# Substitutions in a minibinder against YaaA

The target is the peroxide stress protein YaaA from *Mammaliicoccus sciuri*.

Target sequence: MNIFISCVKQKVDHKTQAQYLYKSDLFSKQLRYAQQLATKDDHIYILSAKYGVLELTDTISPYELTLNNMSKIERKQWAAKCYRQLKRKNIDFKDKAIFLTGNSYHEYLSQLFTDKVFPLGNLPFGMRLQKLKEWLNE

Starting minibinder: MSEEEFDKKAKKVLNEVVEEGKKQGKSEKNIIKAVKELKALIEKFKKGEKPTRTDMKIIFKLVNFLGDDDSEVAKKMLKVLEEAQ

Predicted complex (target, then binder):
């Protein structure tokens, strides 16, 4: 299965692996929960407003961009970019997809998947963090 | 917007897709295919039909056909599809 987590605003000030770039409790808990769900045959991807679909080990620079400030049209263009990247990775859109993401990140991209779940739904940031804390027994 | 105003806007965008495809060196065959797909989506959405999974796949393929991030022609195309609904 494929598990998606979304980027956050706060980032370190230097180039590093995507999994280490994002400085927030929400991102940390999204990643930890995704790692608990994943088996050896599963994949975890970060959805980045700037870079699109990232693997945890991709080396990237910090940036200032968020889908929350994009228009509906711009979010669709971004989702098309993610589609192209996922096709290049040869993912199967019929495989189960888990979106641990904010709504703006999954709203158009998720429509390409036939078997998808949103464990955090469309909850705002604070409520997503609270749910993750509960699931991680924190 | 009137149907006549929309139809003029849609025709203009179809022409811009052709010109952008030529500018990027796309083959004539692929430009014709892109225009046919876009025309079909516009007609489907004008009838009030909701986008299917297949329709979203075609929309994203068309956006990617028109180039990288921030393509203005892709933005105009997406706006026409939204306004058709």
């Amino acid at each position: 299965m494929n598990i998606f987590i979304s980027c956050v605003k706060q980032k370190v000030d230097h180039k590093t692996q995507a999994q280490y770039l994002y400085k927030s409790d929400l991102f940390s808990k999204q990643l930890r929960y995704a790692q608990q769900l994943a088996t050896k045959d599963d994949h975890i991807y970060i959805l980045s407003a700037k870079y699109g679909v990232l693997e945890l080990t991709d080396t990237i620079s910090p940036y200032e961009l968020t889908l929350n400030n994009m228009s509906k049209i711009e979010r669709k263009q971004w989702a098309a970019k993610c589609y192209r990247q996922l096709k290049r990775k040869n993912i199967d859109f019929k495989d189960k997809a888990i979106f641990l993401t904010g709504n703006s990140y999954h709203e158009y991209l998720s429509q390409l998947f036939t078997d998808k779940v949103f464990p955090l739904g469309n909850l705002p940031f604070g409520m997503r963090l609270q749910k993750l804390k509960e699931w991680l027994n924190e | 917007m009137s149907e006549e105003e929309f139809d003029k806007k849609a025709k203009k965008v179809l022409n811009e897709v052709v010109e952008e495809g030529k500018k990027q060196g796309k083959s004539e065959k692929n430009i014709i295919k892109a225009v046919k797909e876009l025309k079909a989506l516009i007609e489907k959405f004008k009838k009030g039909e909701k986008p299917t999974r297949t329709d979203m796949k075609i929309i994203f393929k068309l956006v990617n056909f028109l180039g990288d991030d921030d393509s203005e022609v892709a933005k105009k195309m997406l706006k026409v599809l939204e306004e058709a609904q």

Every structure and outcome here reflects how a computer model sees the interface, and none is a laboratory measurement.

## Design 1: Glu37 to Gln

Q: Glu37, in the binder's second helix, makes no lasting contact with the target. What does Gln do here?

A: Computed binding is essentially unchanged, so the starting design remains the reference. Gln also stays clear of the target, which probably makes the charge unimportant. Elsewhere, binder Lys57 loses contact with target Tyr83.

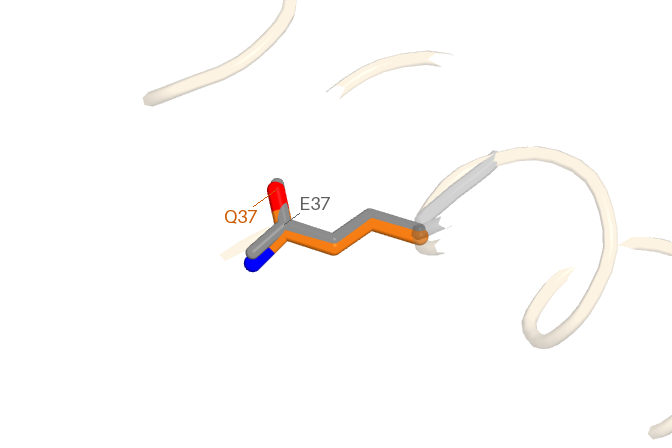
Glu37 to Gln, with no target residue near enough to draw; close-ups show the old side chain in gray, the new in orange and target residues in blue. These views use one predicted model apiece and draw its polar contacts as dashes; the description keeps to bonds found in a majority of the models.

## Design 2: Asn64 to Met

Q: Asn64, in the binder's third helix, rests against target Ala80 and Arg84, hydrogen bonding to the Ala80 backbone and to Arg84. How does Met compare?

A: It is predicted to impair binding severely and is discarded. Met touches target Tyr83 and Arg84 but forms neither hydrogen bond. The site appears to need polar bonding that a greasy chain cannot supply.

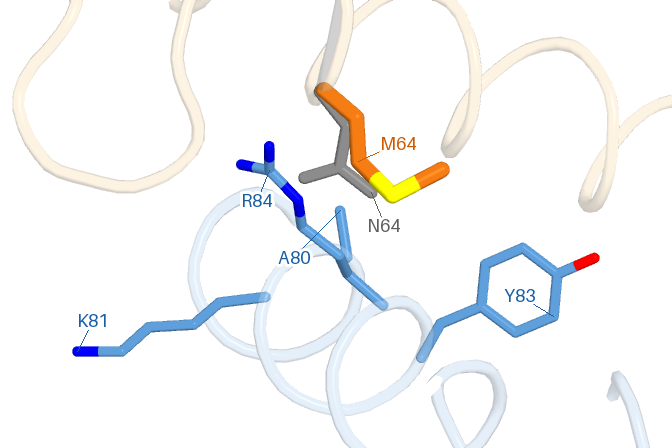
Asn64 to Met, with target Ala80, Lys81, Tyr83 and Arg84.

## Design 3: Lys57 to Met

Q: Lys57, also in the binder's third helix, lies against target Tyr83. What follows if it becomes Met?

A: Computed binding goes up, and this design becomes the reference. Met keeps the Tyr83 contact and reaches target Phe93. A flexible, uncharged chain probably suits these aromatic rings better than one ending in a positive charge.

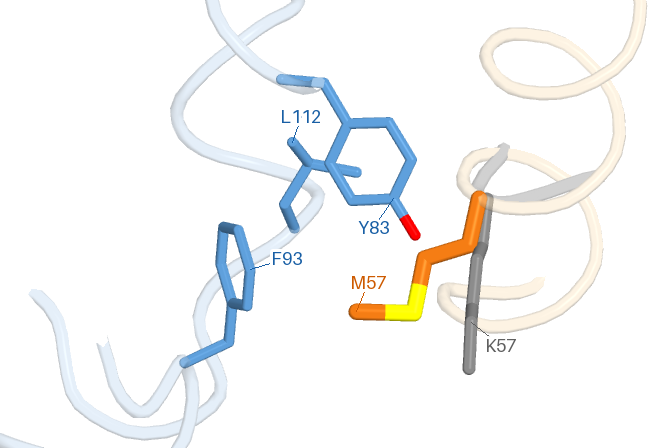
Lys57 to Met, with target Tyr83, Phe93 and Leu112.

## Design 4: Phe60 to Thr

Q: Phe60, in the binder's third helix, nestles among target Ala79, Ala80, Tyr83, Tyr108 and Leu112. What is the effect of Thr?

A: The substitution is expected to hurt badly and is dropped. The model cannot place the binder reliably, so new contacts are unknown. Small, polar Thr presumably leaves much of this hydrophobic pocket empty.

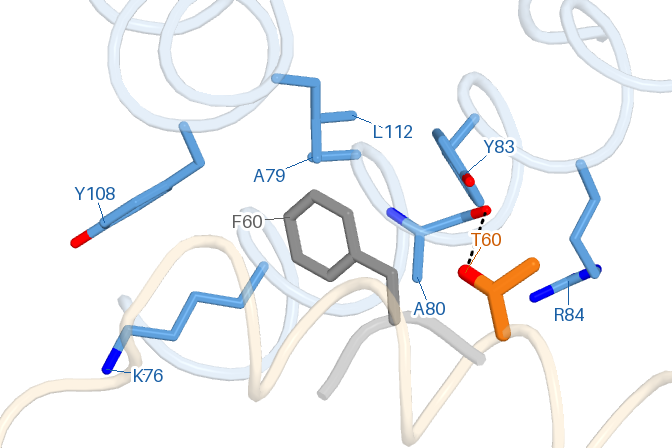
Phe60 to Thr, with target Lys76, Ala79, Ala80, Tyr83, Arg84, Tyr108 and Leu112.

## Design 5: Phe60 to Leu

Q: How does Leu fare in place of binder Phe60, in the same pocket?

A: It underperforms in silico, though less than Thr, and Phe stays. Leu touches target Ala79, Ala80, Tyr83 and Leu112 but misses Tyr108, while binder Met57 picks up target Leu112. Leu seems to have suitable chemistry but too little reach.

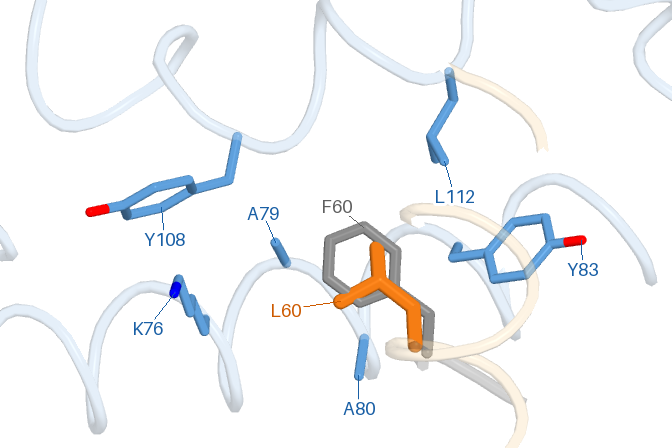
Phe60 to Leu, with target Lys76, Ala79, Ala80, Tyr83, Tyr108 and Leu112.

## Design 6: Phe60 to Trp

Q: And if Trp takes over from binder Phe60 between the target's alanines, tyrosines and Leu112?

A: Computed binding goes down sharply, and the reference stands. No dependable arrangement of the complex emerges. The double ring may be too bulky, and the variants together suggest a pocket closely matched to Phe.

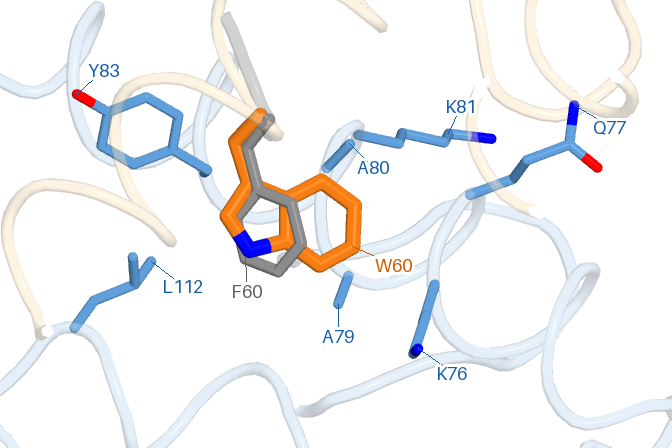
Phe60 to Trp, overlaid on the earlier design's pose, with target Lys76, Gln77, Ala79, Ala80, Lys81, Tyr83 and Leu112.

## Design 7: Lys75 to Asn

Q: Lys75, in the binder's fourth helix, leans on target Ile73 and Gln77. What does Asn change?

A: Predicted binding holds about level, and Lys is kept. Asn touches Ile73 and hydrogen bonds to Gln77. In the binder's loop, Asp68 and Asp70 gain backbone hydrogen bonds to target Arg84 and Gln77, respectively, while Asp69 loses its packing against target Lys81 and its salt bridge to Arg84. These shifts may cancel out.

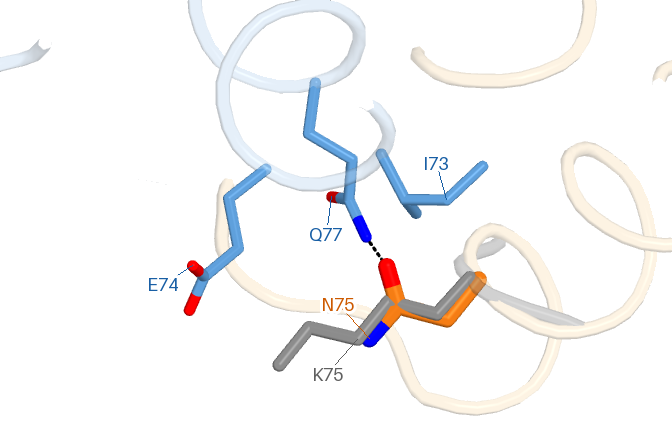
Lys75 to Asn, with target Ile73, Glu74 and Gln77.

## Design 8: Glu82 to Gln

Q: Glu82, in the binder's fourth helix, forms a salt bridge with target Lys72. What happens with Gln?

A: It is predicted to destabilize the complex greatly and is rejected. The binder's placement becomes uncertain. Gln has nearly the shape of Glu without its charge, so losing the attraction to Lys72 is the likely cause.

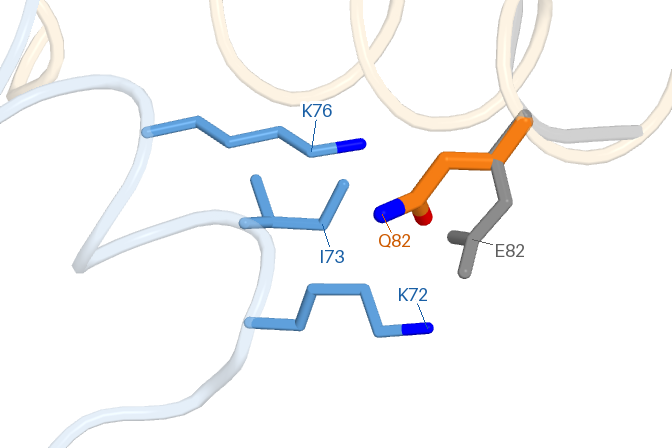
Glu82 to Gln, overlaid on the earlier design's pose, with target Lys72, Ile73 and Lys76.

## Design 9: Asn64 to Asp

Q: Binder Asn64 hydrogen bonds to target Arg84 and the backbone of target Ala80. How does Asp perform there?

A: It is expected to hurt, so Asn remains. Asp forms a salt bridge with Arg84 but lets go of Ala80. Binder Met57 and Val63 also lose target Phe93 and Gln77, respectively. Like Met, Asp cannot donate a side-chain hydrogen bond to a backbone carbonyl, and the salt bridge apparently compensates only partly.

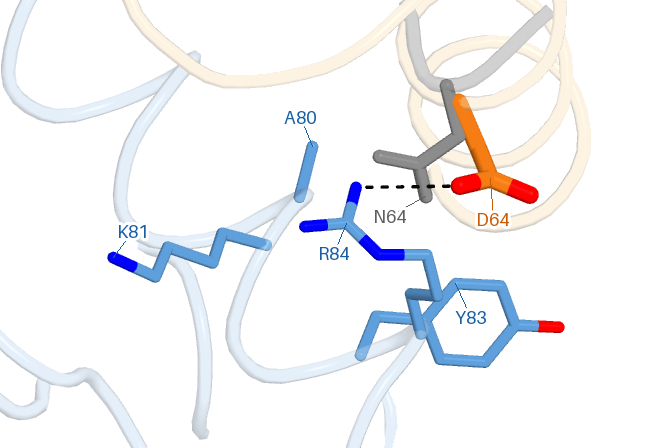
Asn64 to Asp, with target Ala80, Lys81, Tyr83 and Arg84.

## Design 10: Arg53 to Phe

Q: Arg53, in the binder's third helix, touches target Leu112 and Thr114 and hydrogen bonds to the Leu112 backbone. What does Phe bring?

A: Computed binding goes down steeply, and Arg is retained. Phe contacts target Phe93, Leu112 and Thr114, but the hydrogen bond disappears, as does the salt bridge from binder Asp69 to target Arg84. Extra hydrophobic contact seems a poor exchange for these polar links.

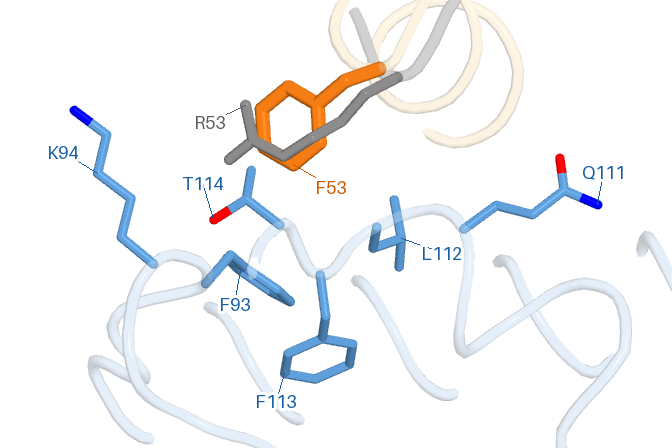
Arg53 to Phe, with target Phe93, Lys94, Gln111, Leu112, Phe113 and Thr114.

## Design 11: Leu78 to Tyr

Q: Leu78, in the binder's fourth helix, sits against target Ile73 and Lys76. How does Tyr do?

A: The design underperforms in silico by a wide margin and is set aside. Without a trustworthy pose, contacts offer no explanation. A rigid ring with a polar tip may fit this patch less well than branched, nonpolar Leu.

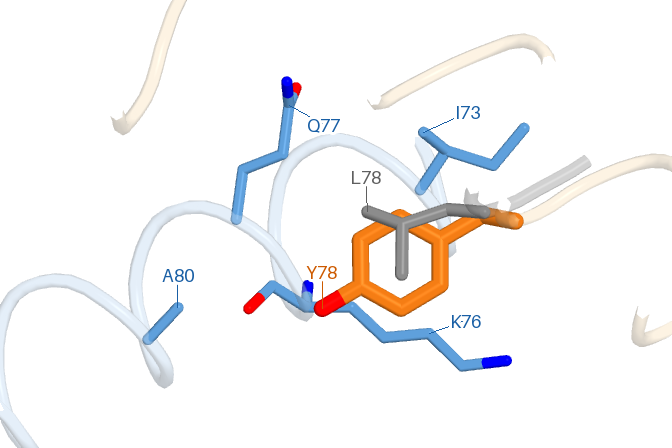
Leu78 to Tyr, with target Ile73, Lys76, Gln77 and Ala80.

## Design 12: Lys61 to Asp

Q: Lys61, in the binder's third helix, only grazes target Tyr83. What comes of reversing its charge with Asp?

A: The substitution is predicted to improve binding, and this design, still carrying Met57, becomes the reference. Asp forms a salt bridge with target Lys87, probably turning repulsion into attraction. Binder Met57 gains target Leu112, although binder Met56 loses target Gln111 and binder Asp69 loses its bridge to target Arg84.

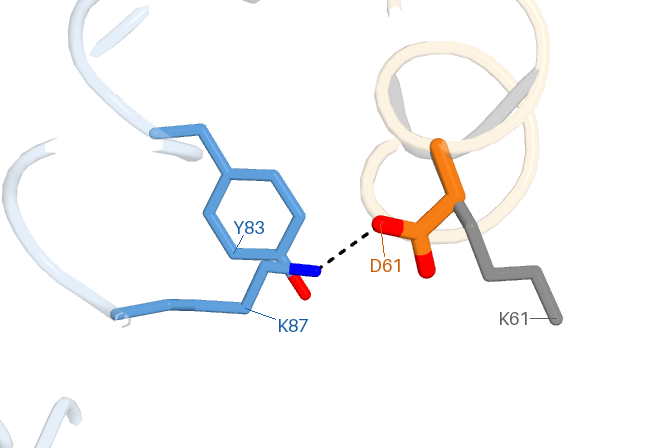
Lys61 to Asp, with target Tyr83 and Lys87.

## Design 13: Asp70 to Glu

Q: Asp70, in the loop between the binder's third and fourth helices, just brushes target Gln77. What does the longer Glu do?

A: Computed binding hardly moves, and the reference is unchanged. Glu makes the same glancing contact with the same charge, so the target probably sees little difference.

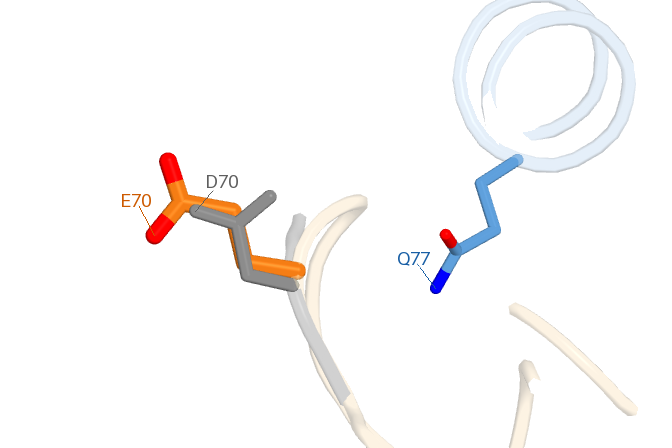
Asp70 to Glu, with target Gln77.

## Design 14: Leu78 to Tyr, with Asp61 present

Q: Binder Leu78 still rests on target Ile73 and Lys76. How does Tyr fare in the current reference?

A: Again it is predicted to impair binding severely and is dropped. This time Tyr touches target Ile73, Lys76 and Gln77 and hydrogen bonds to the Lys76 backbone. However, binder Phe60 loses target Tyr108, and binder Glu82 loses its packing against target Lys72. The ring may win local contacts by disturbing the wider fit.

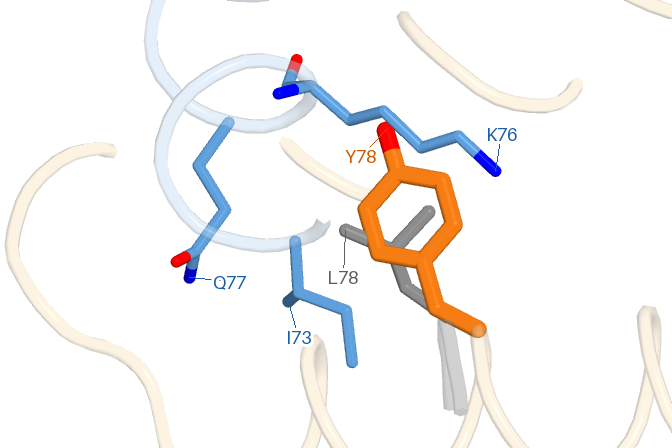
Leu78 to Tyr, with target Ile73, Lys76 and Gln77.

## Design 15: Asp69 to Pro

Q: Asp69, in the binder's loop, makes a backbone hydrogen bond to target Gln77 and a salt bridge with target Lys81. What is the result of Pro?

A: Computed binding goes down, so Asp stays. Pro preserves the backbone bond but cannot pair with Lys81. The missing charge probably explains the decline, though a stiffer loop could contribute.

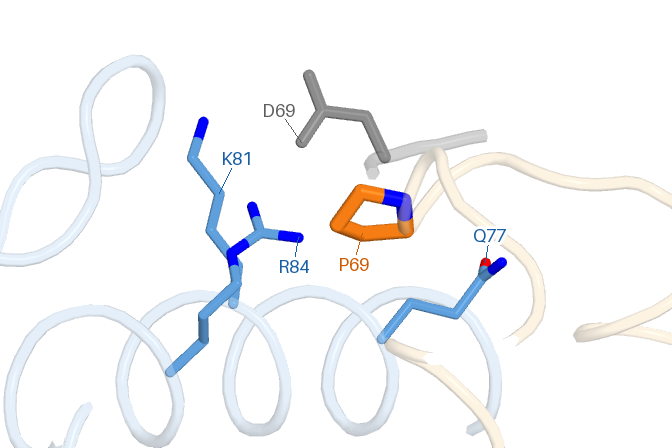
Asp69 to Pro, with target Gln77, Lys81 and Arg84.

## Design 16: Leu78 to Trp

Q: What happens when Trp replaces binder Leu78 against target Ile73 and Lys76?

A: It is expected to hurt and is not adopted. Trp keeps both contacts and adds target Gln77, but binder Ser71 and Lys75 lose their hold on Gln77, and binder Glu82 no longer nestles against target Lys72. The ring may displace its neighbors, yet size cannot be the whole story, since the smaller Tyr does worse.

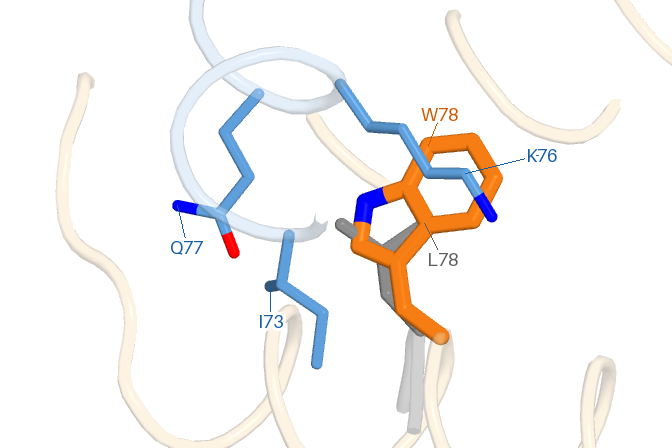
Leu78 to Trp, with target Ile73, Lys76 and Gln77.

## Design 17: Leu78 to Ser

Q: How does Ser serve in place of binder Leu78, beside target Ile73 and Lys76?

A: It is predicted to destabilize the complex greatly, and Leu stays. Ser reaches only Ile73. Binder Asp69 gains packing against target Gln77, but binder Phe60 loses target Tyr108, as it does with Tyr78. Taken together, the variants suggest that both Leu's shape and its nonpolar character matter.

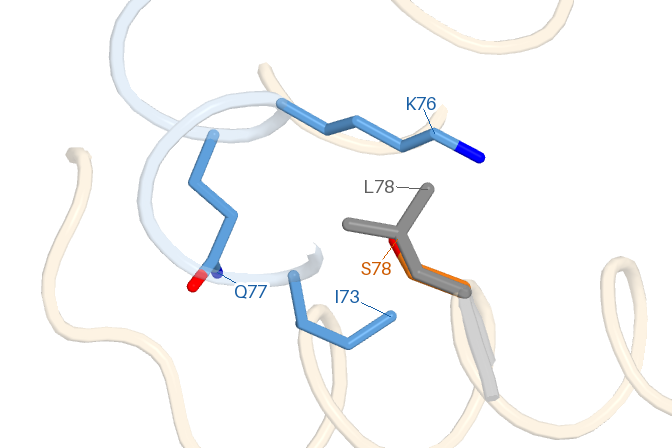
Leu78 to Ser, with target Ile73, Lys76 and Gln77.

## The resulting design

Design 12 is the best overall, combining Lys57 to Met with Lys61 to Asp. It far outperforms the starting design in silico, with a confidently modelled interface.

Final sequence: MSEEEFDKKAKKVLNEVVEEGKKQGKSEKNIIKAVKELKALIEKFKKGEKPTRTDMMIIFDLVNFLGDDDSEVAKKMLKVLEEAQ

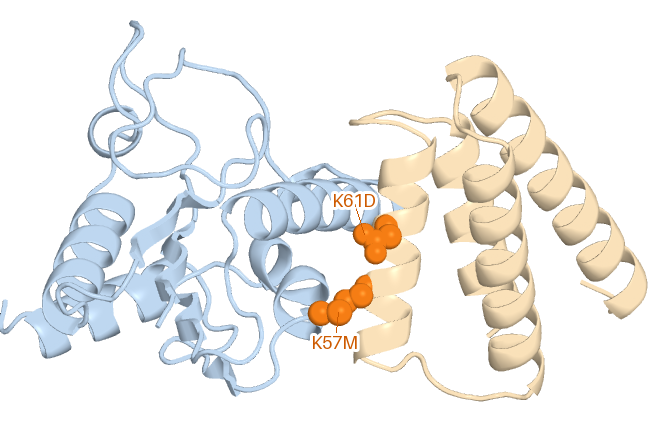
The final complex, with the target in pale blue, the binder in pale orange and side chains that differ from the start as orange spheres.

## What this target wants from a binder

The predictions favor closely fitted hydrophobic side chains: binder Phe60 in the pocket of target Ala79, Ala80, Tyr83, Tyr108 and Leu112; binder Met57 against target Tyr83, Phe93 and Leu112; and binder Leu78 on target Ile73 and Lys76.

Around these, they favor hydrogen bond donors, with binder Arg53 and Asn64 reaching the target backbone at Leu112 and Ala80. They also favor acids facing the target's lysines: binder Asp61, Asp69 and Glu82 pair with Lys87, Lys81 and Lys72, respectively.

Binder positions 37, 70 and 75 tolerate the polar substitutions tried. The predictions argue against resizing Phe60 or Leu78, removing the donors or neutralizing the paired acids, even when a replacement makes new contacts of its own.